# Side-chain changes in a minibinder against a Rhabditida UBP-type domain

An aspartate sits among the largely hydrophobic residues of this binding site, within reach of both polar and nonpolar side chains of the binder. The target is a UBP-type domain-containing protein from Rhabditida, and the binder is a 66-residue minibinder. All structures and effects on binding described here are computed by a model, not measured.

Target sequence: MISVISGQMSHSDQPGPSCLSTGNENIKPPLFAVHPLPSCPHLETIQSVPETGIDARTPCRFCPNVGENWICLTCYTVHCSRHVNGHGPAHFAGSGHPMALSLADLSVWCYACDSYVHNDCMTPAKRAAHISKFGCDVGE

Starting binder: QKYLIITVREEPGAKPVEYWIDKNGNQFLRDPDGRIYKVVRIIKIKENGRTFYLFYLPLKPYEELQ

The aspartate is target Asp105. The binder's first strand and neighboring loops form backbone hydrogen bonds with the target's N-terminal segment and its Leu31 to Val34 stretch. The binder's fifth and sixth strands reach target Glu68, Asp105 and the helix carrying Lys133 and Phe134.

Variant 1. The binder takes alanine in place of Ile5, which rests against target Ile5 and Val138, and arginine in place of Pro32, a loop residue against target Ala33 and His35. It is predicted to bind worse than the starting design, which remains the current lead. Ala5 keeps the backbone bond to target Ser3 but loses Val138, and Arg32 touches only His35. Thinner hydrophobic packing is a plausible cause, though either change could be responsible.

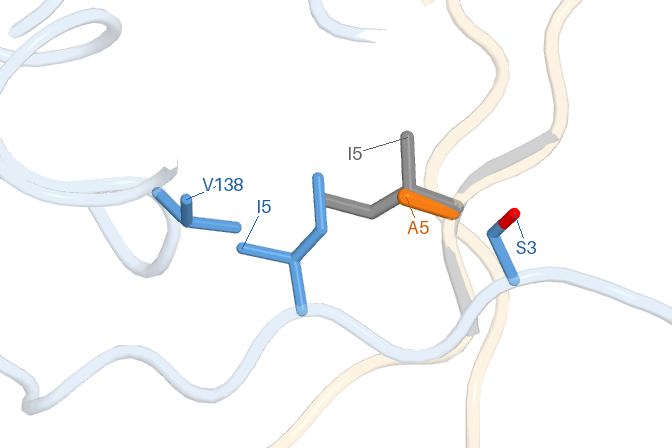
Alanine in place of binder Ile5, with the old side chain gray, the new one orange, and target Ser3, Ile5 and Val138 blue. Throughout, dashed lines are the polar contacts of just the one model drawn; only those that persist from model to model count as bonds in the text.

Variant 2. Tyrosine goes in place of Arg41, a fifth-strand residue that touches target Met9 and hydrogen-bonds to the Cys19 backbone. The change is predicted to be neutral and is not kept. Tyr41 bonds to the backbone of target Gly16 and lies against Pro17, Leu20 and Thr22, apparently trading one hold on this loop for a comparable one.

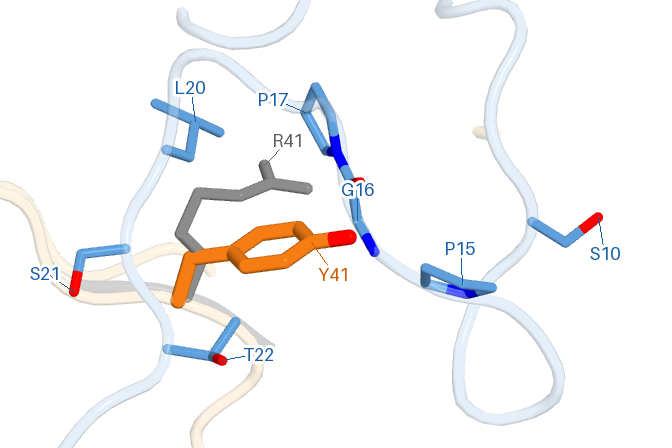
Tyrosine in place of binder Arg41, with target Gly16, Pro17, Leu20 and Thr22.

Variant 3. The first strand carries serine in place of Thr7, which contacts target Val34 and Asp105 and hydrogen-bonds to the backbone of each. This variant is predicted to bind far better and becomes the current lead. Ser7 keeps the Val34 pairing but now bonds to the Asp105 side chain, while binder Phe52 gains contact with target Ala104. Removing threonine's branching methyl may ease the fit and let the hydroxyl turn toward the carboxylate.

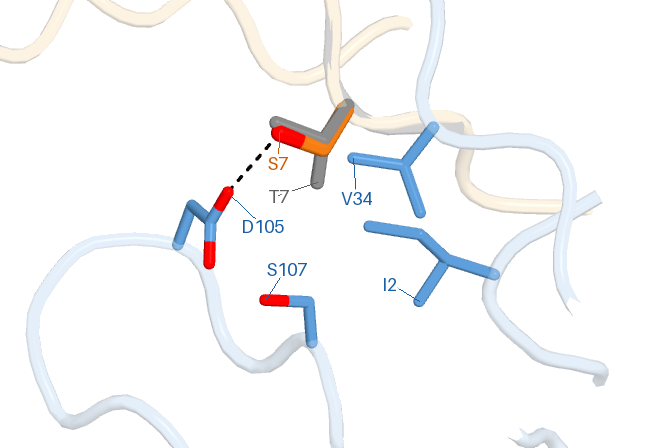
Serine in place of binder Thr7, with target Ile2, Val34, Asp105 and Ser107.

Variant 4. Serine in place of Ala14, a loop residue against target Phe32 and Ala33, comes with histidine in place of Leu54, which meets target Asp105 and Phe134 from the sixth strand. Predicted binding is about the same, so the current lead stands. Both keep those partners, and His54 adds target Ile2, Leu106 and a bond to the Asp105 backbone. Lost packing of binder Ile43 and Ile45 against the target helix may offset the gains.

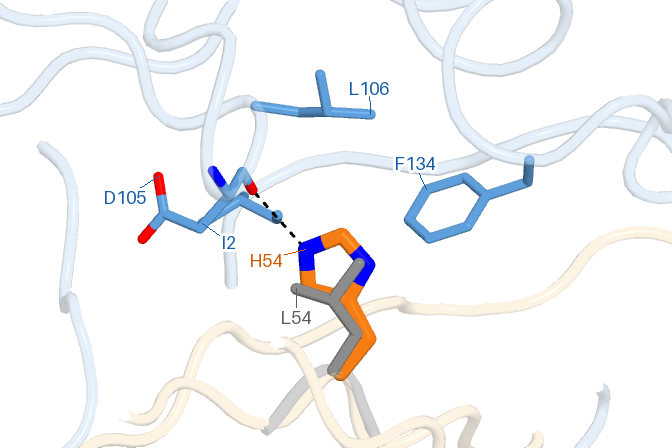
Histidine in place of binder Leu54, with target Ile2, Asp105, Leu106 and Phe134.

Variant 5. The changes are tyrosine in place of Ile21, a second-strand residue with no lasting target contact, and arginine in place of Phe52, which covers target Glu68, Ala104 and Asp105. By the model, the variant is about as likely to bind, and it is set aside. Tyr21 hydrogen-bonds to target Asn24, and Arg52 forms salt bridges with Glu68 and Asp105. Binder Arg50 loses its own bridge to Glu68, so the arginines may be competing for that acid.

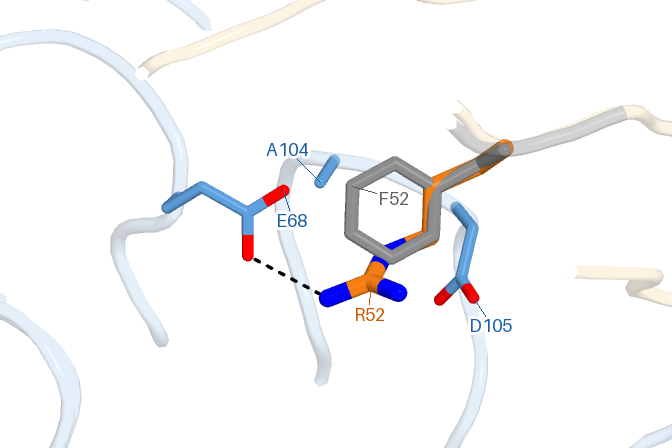
Arginine in place of binder Phe52, with target Glu68, Ala104 and Asp105.

Variant 6. Serine stands in place of Arg41, which in the current lead only grazes the target around Cys19 and Glu140. The prediction is neutral, and arginine stays. Ser41 touches target Leu20 and bonds to its backbone. Together with the tyrosine result, this suggests that the position has little preference for size or charge.

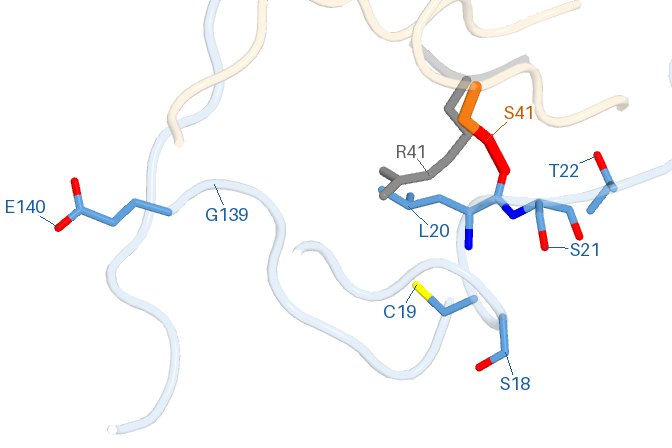
Serine in place of binder Arg41, with target Ser18, Cys19, Leu20 and Glu140.

Variant 7. The binder has asparagine in place of Ile42, which leans on target Ile27, and serine in place of Arg50, the salt-bridge partner of target Glu68. The pair is predicted to be strongly deleterious and is dropped. Asn42 touches target Asn24 instead of Ile27, and Ser50 holds Glu68 by a hydrogen bond alone. The cost could come from the lost hydrophobic contact, the lost charge pair, or both.

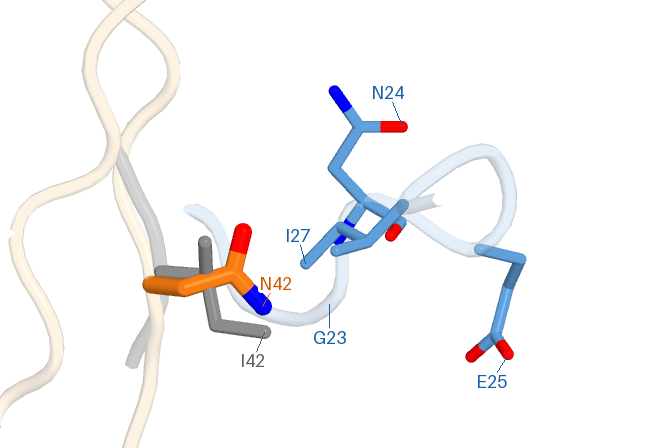
Asparagine in place of binder Ile42, with target Gly23, Asn24, Glu25 and Ile27.

Variant 8. Histidine in place of Arg50 alters the same sixth-strand partner of target Glu68, this time alone. The variant is predicted to bind about as well as the current lead, which stays. His50 hydrogen-bonds to Glu68 and sits against it and target His83. The salt bridge therefore seems dispensable, at least when a polar ring supplies both bonding and packing.

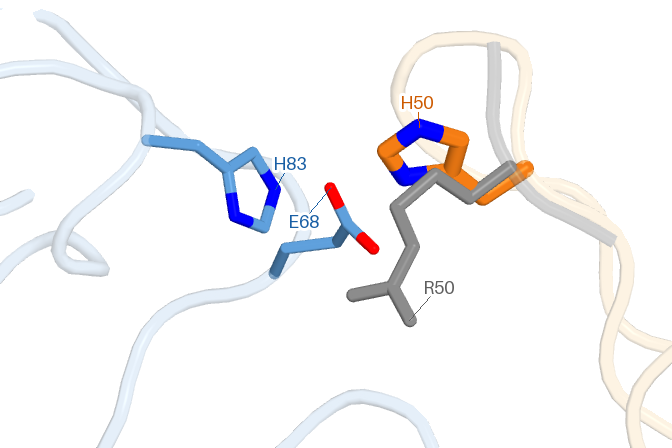
Histidine in place of binder Arg50, with target Glu68 and His83.

Variant 9. Lysine goes in place of Leu4, which brushes target Ser3 and Val4, and glutamate in place of Ala14, beside target Phe32 and Ala33. The model finds little difference in binding, and neither is kept. Lys4 has no stable partner, while Glu14 contacts target Tyr116 instead. Both positions appear to tolerate charge, perhaps because it can remain in water.

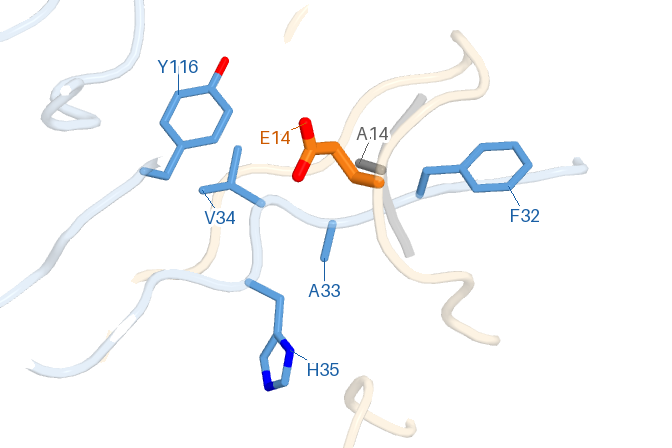
Glutamate in place of binder Ala14, with target Phe32, Ala33 and Tyr116.

Variant 10. Histidine in place of the lightly engaged Leu4 accompanies alanine in place of Arg9, whose side chain touches target Val34, forms a salt bridge with Asp105 and hydrogen-bonds to Tyr116. By the model, this variant is far less likely to bind, and it is discarded. His4 finds no steady contact, Ala9 retains only the backbone bond to target Phe32, and the binder shifts on the target. Since lysine at position 4 also lacks contacts without evident cost, losing the arginine is the likelier cause, though it is not isolated here.

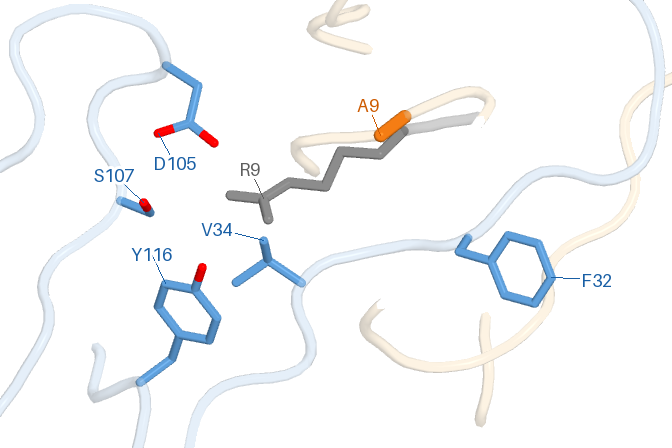
Alanine in place of binder Arg9, with target Phe32, Val34, Asp105 and Tyr116.

Variant 11. The first strand takes glutamate in place of Ser7, which pairs with target Val34 and hydrogen-bonds to Asp105. The change is predicted to be neutral, so serine remains. Glu7 gives up the Asp105 bond but touches target Ser107 and forms a salt bridge with Lys126, which may compensate. Small size is evidently not required; serine and glutamate may both benefit from lacking threonine's branch next to the backbone.

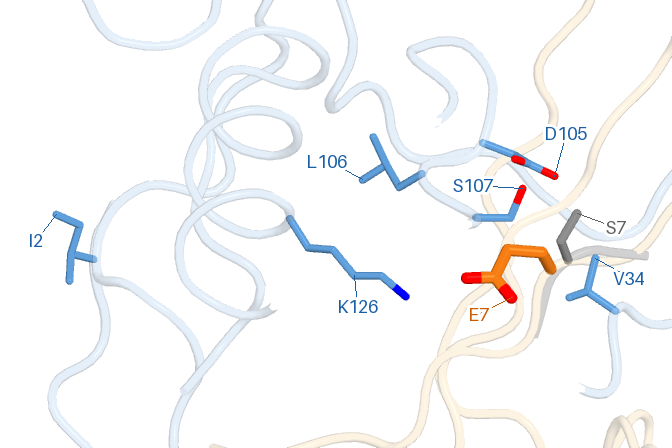
Glutamate in place of binder Ser7, with target Val34, Asp105, Ser107 and Lys126.

Variant 12. Methionine goes in place of Leu4, which skims target Ser3 and Val4, and asparagine in place of Ala14, against target Phe32 and Ala33. The pair is predicted to be beneficial, and both join Ser7 in the current lead. Met4 settles against target Ile2 and Val4, while Asn14 adds target Val34 to alanine's contacts. A flexible nonpolar chain plausibly suits that N-terminal patch, but the two contributions cannot be separated.

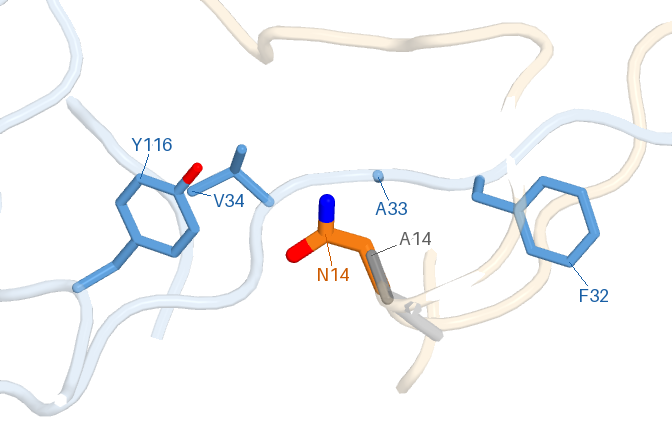
Asparagine in place of binder Ala14, with target Phe32, Ala33, Val34 and Tyr116.

Variant 13. Leucine in place of Val8, which contacts target Leu31 and Ala33, comes with tyrosine in place of Lys44, a fifth-strand residue with no regular target partner. The variant is predicted to bind worse and is not carried forward. Leu8 keeps valine's partners and Tyr44 reaches target Glu25, but binder Val17 and Asn48 lose packing with target Phe32 and Gly67, respectively. Added bulk may disturb the fit, though the contacts do not show which change matters.

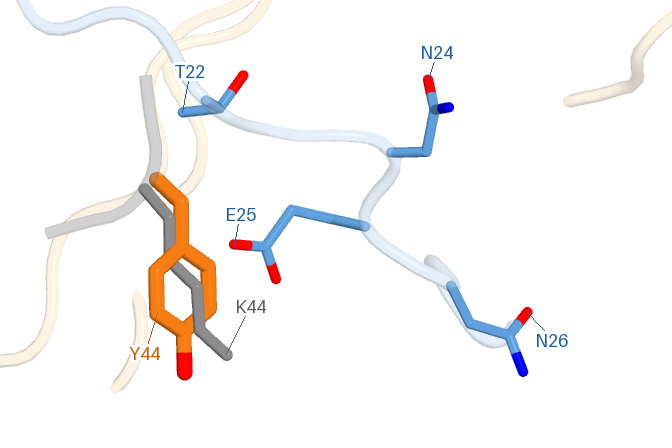
Tyrosine in place of binder Lys44, with target Thr22, Asn24, Glu25 and Asn26.

Variant 14. Alanine stands in place of Val17, which lies over target Leu31, Phe32 and Ala33, and threonine in place of Glu47, which touches target Gly67 and Ala104, bonds to the Glu68 backbone and pairs with the charge of Lys133. Predicted binding hardly moves, leaving the current lead as it is. Ala17 keeps only its backbone bond to Leu31, and Thr47 only the Gly67 contact. New contacts from binder Asn48 to target Glu68 and Val84 may help, but do not fully explain the tolerance.

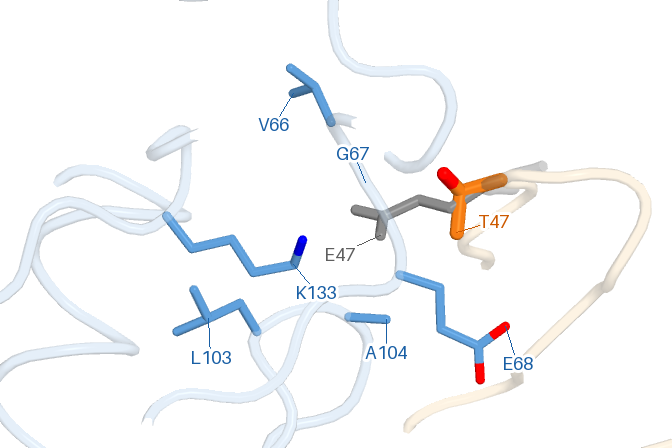
Threonine in place of binder Glu47, with target Gly67, Glu68, Ala104 and Lys133.

Variant 15. The sole change is histidine in place of Arg9, the first-strand partner of target Val34, Asp105 and Tyr116. It is predicted to be deleterious, and arginine stays. His9 keeps the backbone bond to target Phe32 and hydrogen-bonds to Asp105, but the salt bridge and the Val34 and Tyr116 contacts disappear. Consistent with the alanine variant, this position seems to need arginine's reach and positive charge.

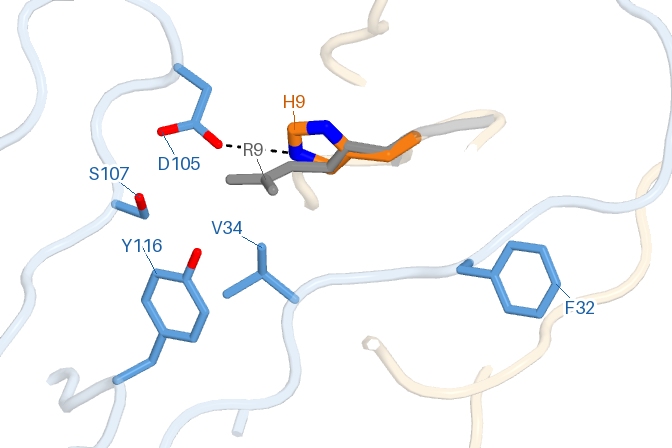
Histidine in place of binder Arg9, with target Phe32, Val34, Asp105 and Tyr116.

Variant 16. The binder begins with aspartate in place of Gln1, which makes only glancing contact with target Gly7, Gln8, Met9 and Gly139. By the model, binding is about equally likely, and the change is left out. Asp1 forms a backbone bond with target Gly7, while binder Met4 loses target Val4. The side chain at this terminus probably matters little.

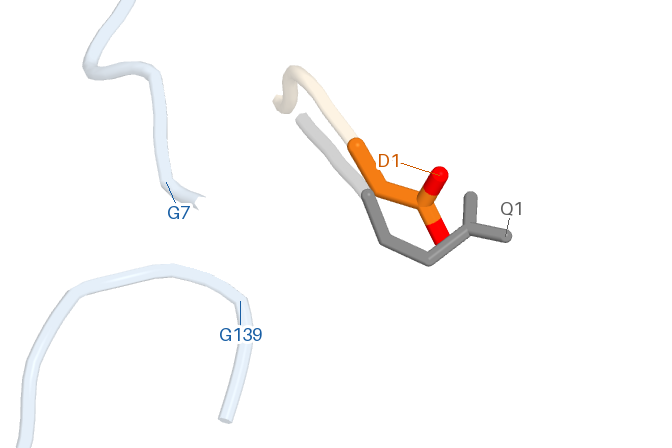
Aspartate in place of binder Gln1, with target Gly7 and Gly139.

Variant 17. Threonine goes in place of Tyr3, which touches target Gly139, and also in place of Val17, over target Leu31, Phe32 and Ala33. The pair is predicted to be neutral and is not adopted. Thr3 just reaches target Val138, suggesting that the tyrosine ring adds little. Thr17 preserves all of valine's contacts, probably because the two have similar shapes.

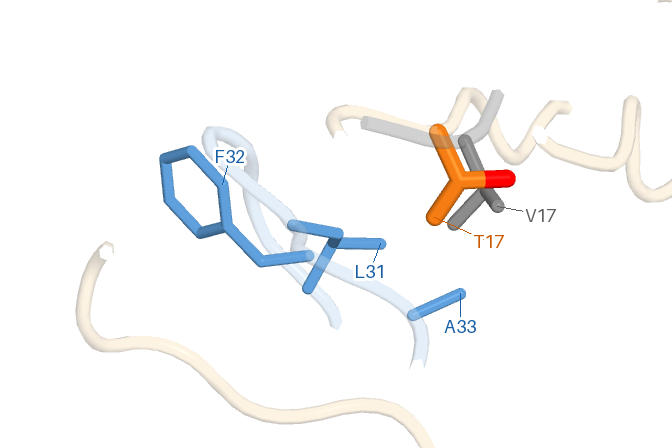
Threonine in place of binder Val17, with target Leu31, Phe32 and Ala33.

The best design overall is variant 12, with methionine in place of Leu4, serine in place of Thr7 and asparagine in place of Ala14. It is predicted to bind far better than the starting design, and its interface is modelled with confidence.

Final binder: QKYMIISVREEPGNKPVEYWIDKNGNQFLRDPDGRIYKVVRIIKIKENGRTFYLFYLPLKPYEELQ

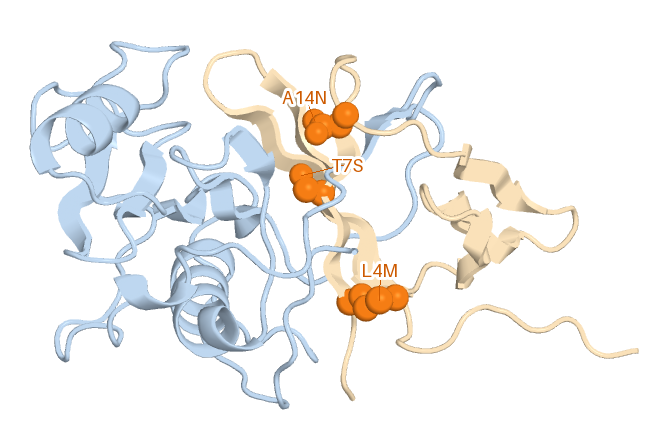
The final complex, with the target pale blue, the binder pale orange, and side chains that differ from the start as orange spheres.

The predictions favor a binder whose first strand pairs with the backbone of target Phe32 and Val34 and presents polar side chains around Asp105. At binder position 9 they favor arginine, which reaches both target Asp105 and Tyr116. At position 7 they strongly prefer serine to threonine, with glutamate an equal alternative that reaches target Lys126.

Around this center, the model favors close, mostly nonpolar packing. Binder Met4 and Asn14 are predicted to help as a pair. Binder Ile5, Val8, Pro32 and Ile42 are best retained, although each is implicated only through a double change. Facing target Glu68, arginine and histidine serve about equally at binder position 50.

The changes to avoid, by these predictions, are shortening binder Arg9, restoring Thr7, and putting small polar residues at positions 42 and 50 together. Binder positions 1, 3, 17, 41 and 47 tolerate the replacements tried, and extra polar contacts from positions 52 and 54 come with no predicted gain, so a new bond is best judged alongside the contacts it displaces.